# Minibinder substitutions against a Flammeovirga protein

The target is a cyclic nucleotide-binding domain-containing protein from Flammeovirga.

Target sequence: MLQFISHCSKYINITIEDVAVINKIFLSQKTTKNTHLLRNEKHNKCFYFIEKGSVKLVSKSSNRKEEFFFQKGDIFSTYHIMQTKSQVFDIVFLEDTHYIEISLENLFKLFDHNIKFKKLQEIMLFKREKKFEEINS

Starting binder: MEEVIRGLPPEVRRKVSILFTVLRGFMGIDIVRARREGNNLRFVLFVERSGNLVAMTLSGRIVPNNEVQIVDAIEDHVVDEEERRRQ

Folding the sequences together gives this model.
Amino acid sequence: MLQFISHCSKYINITIEDVAVINKIFLSQKTTKNTHLLRNEKHNKCFYFIEKGSVKLVSKSSNRKEEFFFQKGDIFSTYHIMQTKSQVFDIVFLEDTHYIEISLENLFKLFDHNIKFKKLQEIMLFKREKKFEEINS
Amino acid sequence: MEEVIRGLPPEVRRKVSILFTVLRGFMGIDIVRARREGNNLRFVLFVERSGNLVAMTLSGRIVPNNEVQIVDAIEDHVVDEEERRRQ
């Protein structure tokens, strides 16, 4: 949780009240090495923050096996549009991992608390776009 | 730690007390040291992670209107048994 708060503090002025609200809204999740987390279109609006550990994203397409890697401090999504085609990825945990799932519902709770948190969504969307562009260069 | 907290302006002290309640009560985090350098606050925390204790430094800044802003939270090292006993 503190790692996520520290991440937010880079872009948003975080008060002590904000710490309490963030801790109430979000839950740190723990998982073990080699766990597979299956994602689908229902999760297209979700983002993930890695507190500890590492993951890879694996394409659902059997004909094209693209992999993307993320580690401590990274934010990512399992949904991407490449060359006008949408893709959804599964998450494979490469080690014991602690992460936060950032659902759209929980983002709206943050926005209701203070609209300044819209900056977090802007940053997450920007990072998603930039990461997939790097791979195609 | 108590002497640093007593030296804070009353409104800032109240906000730090709320922070400690959140850290200890809701996050289960031990606050082992506090230091003030002007408007800069630093708290050394012991955080449990997968059976280990990890030392973290939580940094804050006192800003106008007696508000405290969080600057960062940085992981320093794994706490060994000897360091744990000294606290």

All structures and binding effects here are predictions from modelled interfaces, not measurements.

## The second helix and the fourth strand

Here's the takeaway for L23M: predicted binding deteriorates sharply from the parent sequence, the best design so far. In the binder's second helix, L23 grazes target L2, whereas the more flexible methionine finds no steady partner. Binder M27 gains contact with L2, and these small shifts do not explain so large a loss.

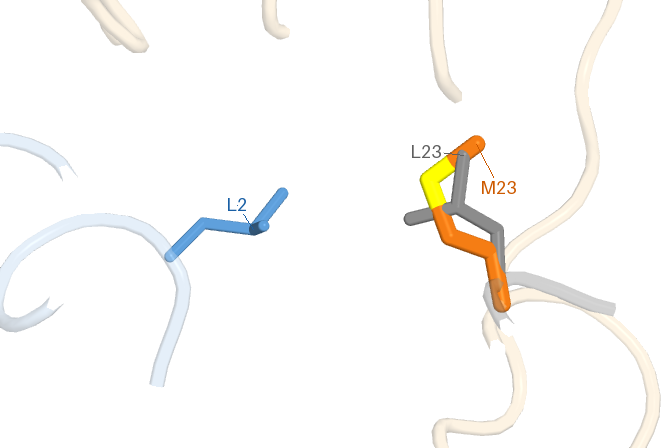
L23M beside target L2, with the old side chain gray, the new one orange and target residues blue. Only one of the repeated predictions is pictured each time, with dashes for its possible hydrogen bonds; a bond that most other predictions lack is treated as absent in the text.

In the modelled complex, the E67L/V71L variant binds far less favorably than the parent sequence. In the parent's fourth strand, E67 rests against target T15 and V71 makes a backbone hydrogen bond to target S9. The variant cannot be placed reliably, so its contacts are unknown and neither substitution can be singled out.

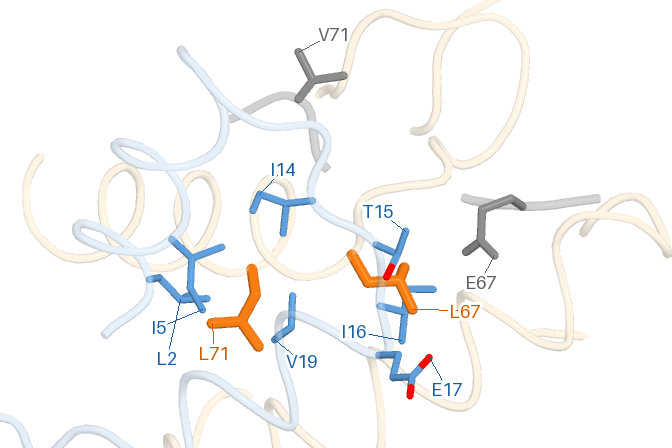
E67L/V71L, with the variant laid onto the earlier design's pose, near target I5, I14, T15 and I16.

Where E67K is made, this binder's predicted affinity drops steeply. The glutamate that lies against target T15 becomes a positively charged lysine, and again no dependable complex emerges. The acidic side chain may matter here, although contact with an uncharged threonine does not reveal why.

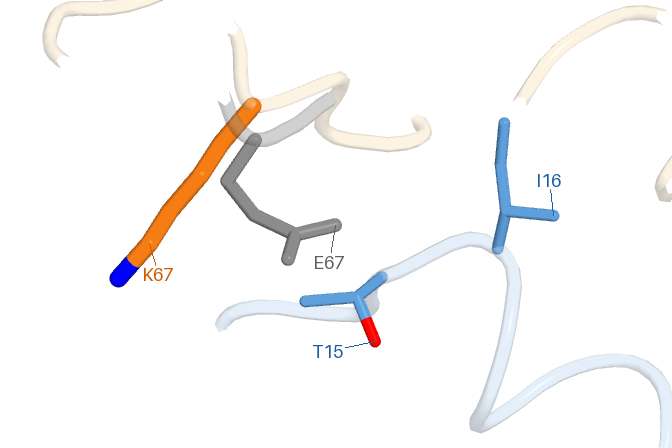
E67K near target T15 and I16.

With F26M/D72P in place, the target is predicted to be engaged much worse than by the parent sequence. Binder F26 only brushes target N23, while M26 reaches M1, L2 and N23. Binder D72 skims target S6 and S9, while P72 sits against S9 and K10. Meanwhile, binder I18, M27 and I29 let go of target I16, N23 and L2, respectively. Proline lacks a backbone NH and may distort the fourth strand, but its effect is not isolated.

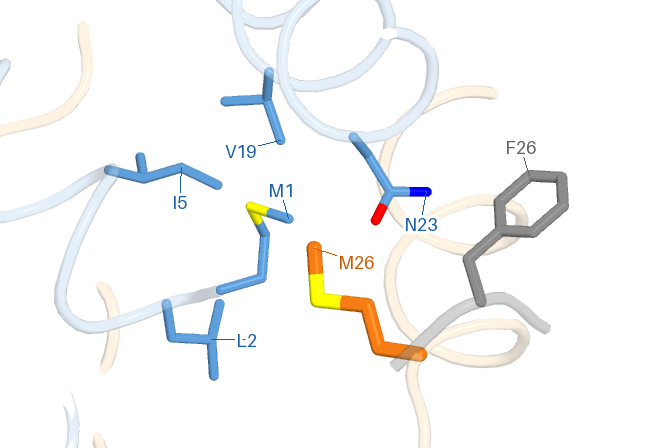
F26M, with the old binder laid onto the new pose, near target M1, L2 and N23.

## The second helix and the middle strands

Once L23Y/R49Y is introduced, the design becomes a far weaker binder in the prediction. It also docks differently: Y23 meets target L104 instead of L2, and Y49, in the second strand, meets target Y79 instead of K52. The bulky rings may not fit the original arrangement.

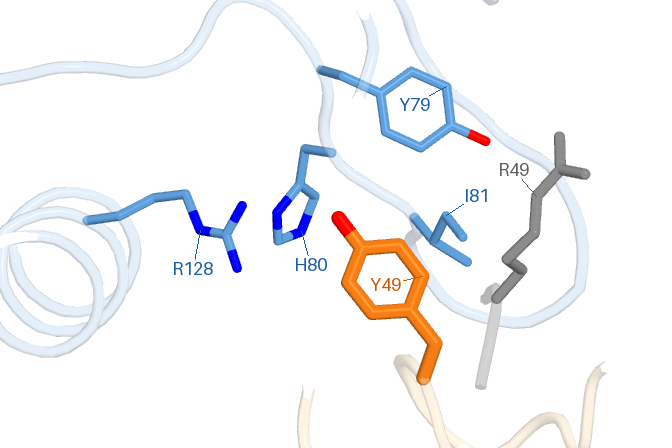
R49Y, with the old binder laid onto the new pose, near target Y79, H80, I81 and R128.

For N52E, the takeaway is that predicted binding improves. Neither residue at this third-strand position touches the target steadily, though binder M27 gains contact with target L2. The added negative charge may suit the target's lysines at a distance, but the contacts do not establish this. N52E joins the parent sequence.

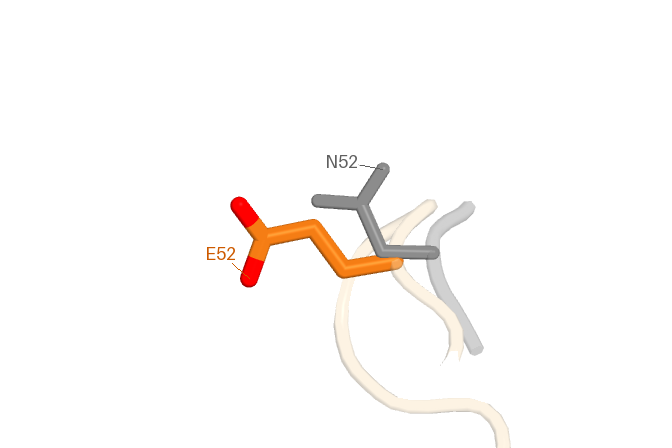
N52E, with no target residue close enough to be drawn.

## Along and around the fourth strand

The modelled I29T/Q69E variant binds much less favorably than the parent sequence. Binder I29, in a loop, leans on target L2, and the smaller, polar threonine loses that contact. Binder position 69 stays against target N13. Binder F26 takes over target M1 and N23 from M27, and E67 leaves target T15. Lost hydrophobic cover around L2 is a plausible cause, though the new charge could contribute.

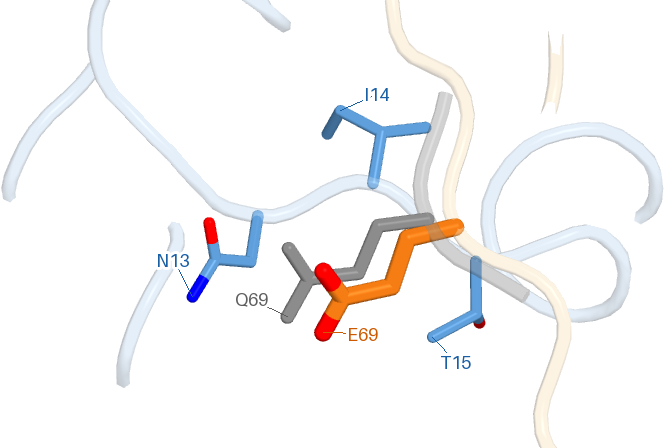
Q69E near target N13, I14 and T15.

Where A73V is made, the computed affinity slips. Valine keeps alanine's contact with target L2 and its backbone hydrogen bond to target S6, and also presses against S6. However, binder M27 and M56 both lose L2, suggesting that the branched side chain crowds a spot suited to alanine.

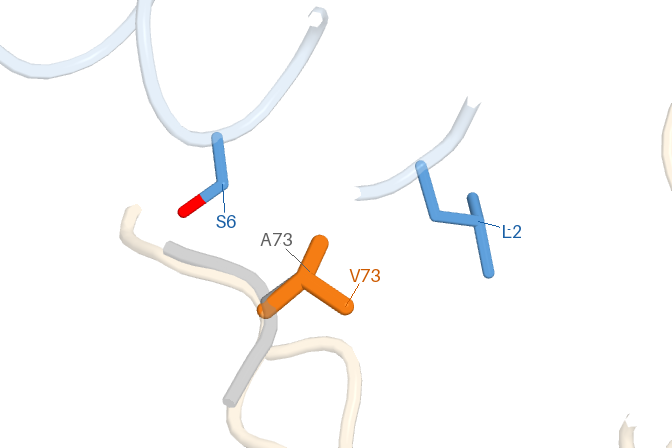
A73V beside target L2 and S6.

With R36Q/E67Q in place, predicted engagement of the target is far worse than with the parent sequence. Binder position 36, in the first strand, has no steady partner before or after. Q67 resembles glutamate in shape but lacks its charge, and only grazes target T15. This fits a preference for glutamate at 67, although R36Q may share responsibility.

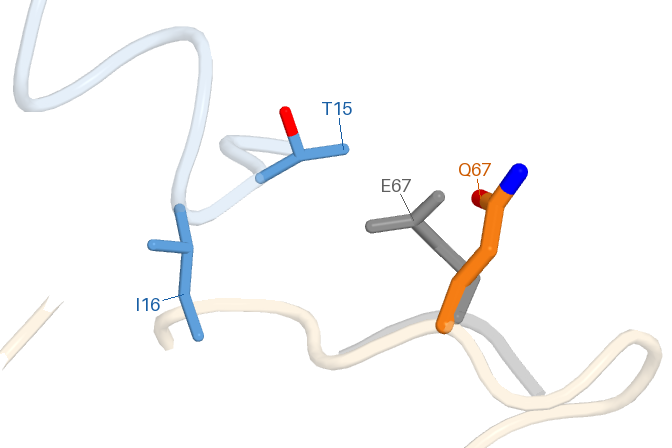
E67Q near target T15 and I16.

## Around target I16, A20 and N23

Once V16L is introduced, the binder is predicted to be about as tight as before. Valine and leucine at this second-helix position both just brush target I16, so the extra carbon seems to bury little more surface. The parent keeps valine.

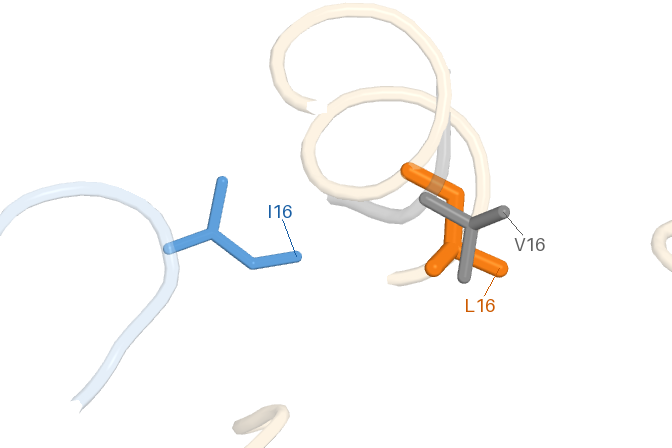
V16L near target I16.

The takeaway for F26E/I70L is that predicted binding deteriorates. Binder position 26 remains at the fringe of target N23. L70 keeps the backbone-to-backbone hydrogen bond and side-chain contact with target I14, but trades target V19 for I16. Binder V68 gains a backbone bond to I16, while binder I18 loses I16 and E67 loses target T15. Isoleucine's branching may fit this hydrophobic patch better, though this trial cannot separate the substitutions.

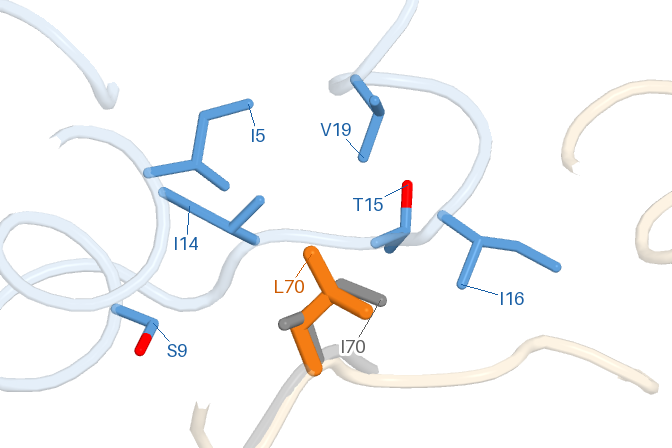
I70L among target I5, I14, I16 and V19.

In the computed complex, the I18Y/R49L variant binds more favorably than the parent sequence. In the binder's second helix, position 18 moves from target I16 to A20, a small residue that leaves room for a ring. Binder R49 lies against target K52 and H98, whereas L49 stays against K52 and adds a backbone hydrogen bond to it. Binder S50 gains contact with K52 and a backbone bond to H98, and binder E52 now forms a salt bridge with K52.

Removing a positive charge beside a lysine plausibly helps this edge close up. That alone may not suffice, since tyrosine at 49 fared badly alongside L23Y, and the gain here cannot be split between Y18 and L49. Both are carried forward.

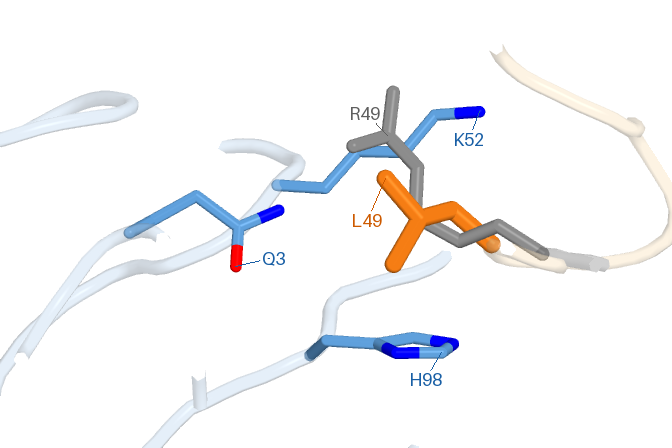
R49L near target Q3, K52 and H98.

Where K15L/V16A is made, the predicted affinity falls a long way. Both second-helix residues touch target I16 only lightly in the parent, yet the variant has no reliable placement. A lost charge or poorer support for the helix could be responsible, but the contacts cannot say.

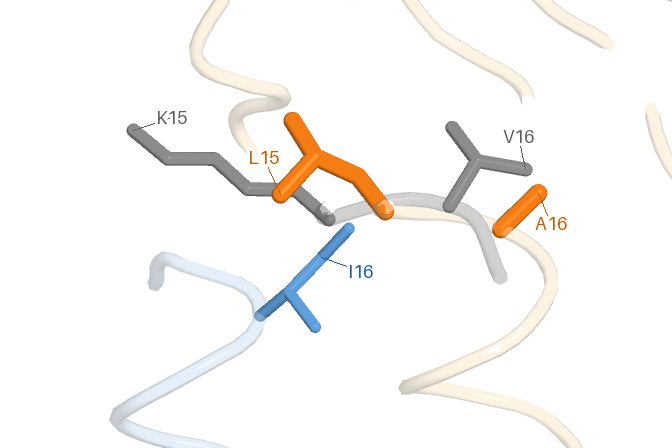
K15L/V16A near target I16.

With F26E alone in place, the target is engaged about as well as by the parent sequence in the model. Glutamate skims target N23 just as phenylalanine does. This points to I70L as the likelier cost in F26E/I70L, although the parent has since changed. F26 is retained.

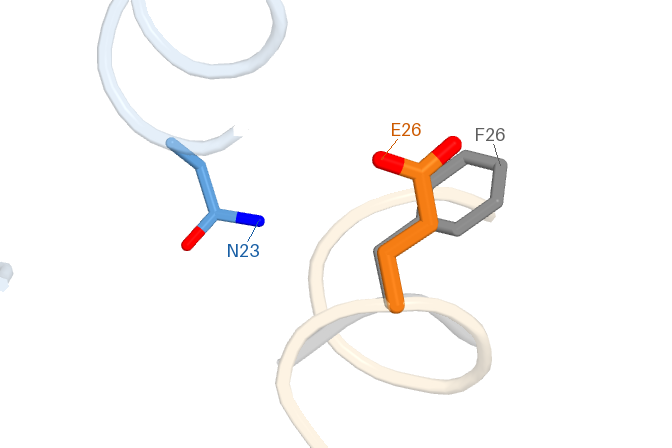
F26E near target N23.

## Around target L2 and S6

Once Q69T/A73V is introduced, the design is predicted to be a weaker binder. T69 keeps the contact with target N13, and V73 again touches target L2 and S6 with the backbone bond intact. Binder M56 loses target Q3. The result resembles A73V alone, so crowding may be enough to explain it.

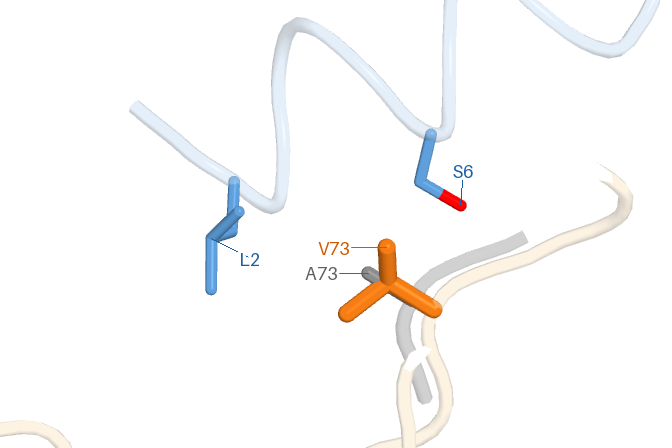
A73V beside target L2 and S6.

Here's the takeaway for M56K/A73V: computed binding deteriorates greatly. In the binder's third strand, M56 lies against target L2 and Q3, which lysine scarcely reaches. V73 holds target S6 but loses L2. Binder L49 and S50 lose their backbone bonds to target K52 and H98. Binder K15 gains a salt bridge with target E17, but binder E67 also comes near that like charge. The loss exceeds those in the other A73V trials, suggesting that lysine is poorly suited beside hydrophobic L2.

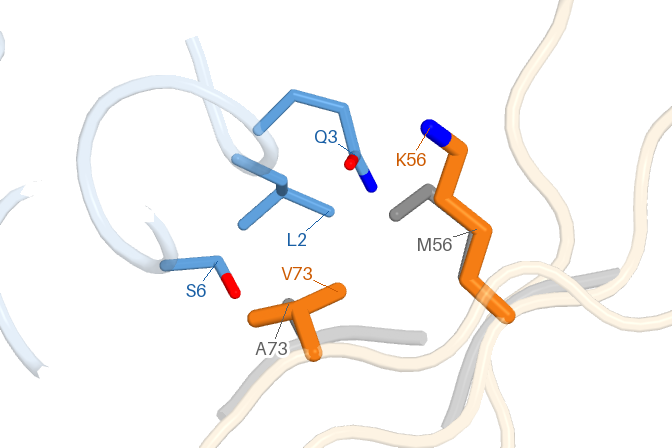
M56K/A73V near target L2, Q3 and S6.

## What this target wants

The best design carries I18Y/R49L/N52E and is predicted to bind better than the starting binder, with a confidently modelled interface.

Final binder: MEEVIRGLPPEVRRKVSYLFTVLRGFMGIDIVRARREGNNLRFVLFVELSGELVAMTLSGRIVPNNEVQIVDAIEDHVVDEEERRRQ

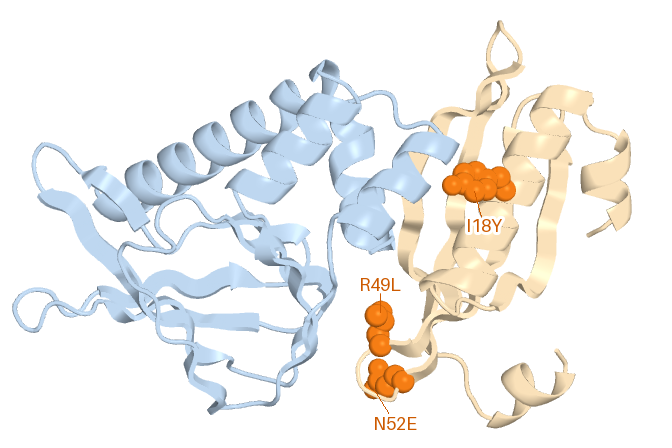
The final complex, with the target pale blue, the binder pale orange and the side chains that differ from the start as orange spheres.

The predictions favor a binder whose fourth strand lies along the target, with backbone hydrogen bonds from I70 to target I14, V71 to S9 and A73 to S6. That strand does best with glutamate at 67, isoleucine at 70 and a small alanine at 73, while its E75 pairs with target K72.

They also favor hydrophobic cover: binder M27, I29 and M56 around target L2, binder L19 and V68 against target I16, and binder Y18 and V22 over target A20. Near target K52 and H98, the preferred combination is uncharged L49, hydrogen-bonding S50 and acidic E52.

At the margins, V16L and F26E are each tolerated without predicted gain. The predictions argue against replacing binder E67 or L23, putting valine at 73 and, less certainly because they come paired with other substitutions, proline at 72 or polar side chains at 29 and 56.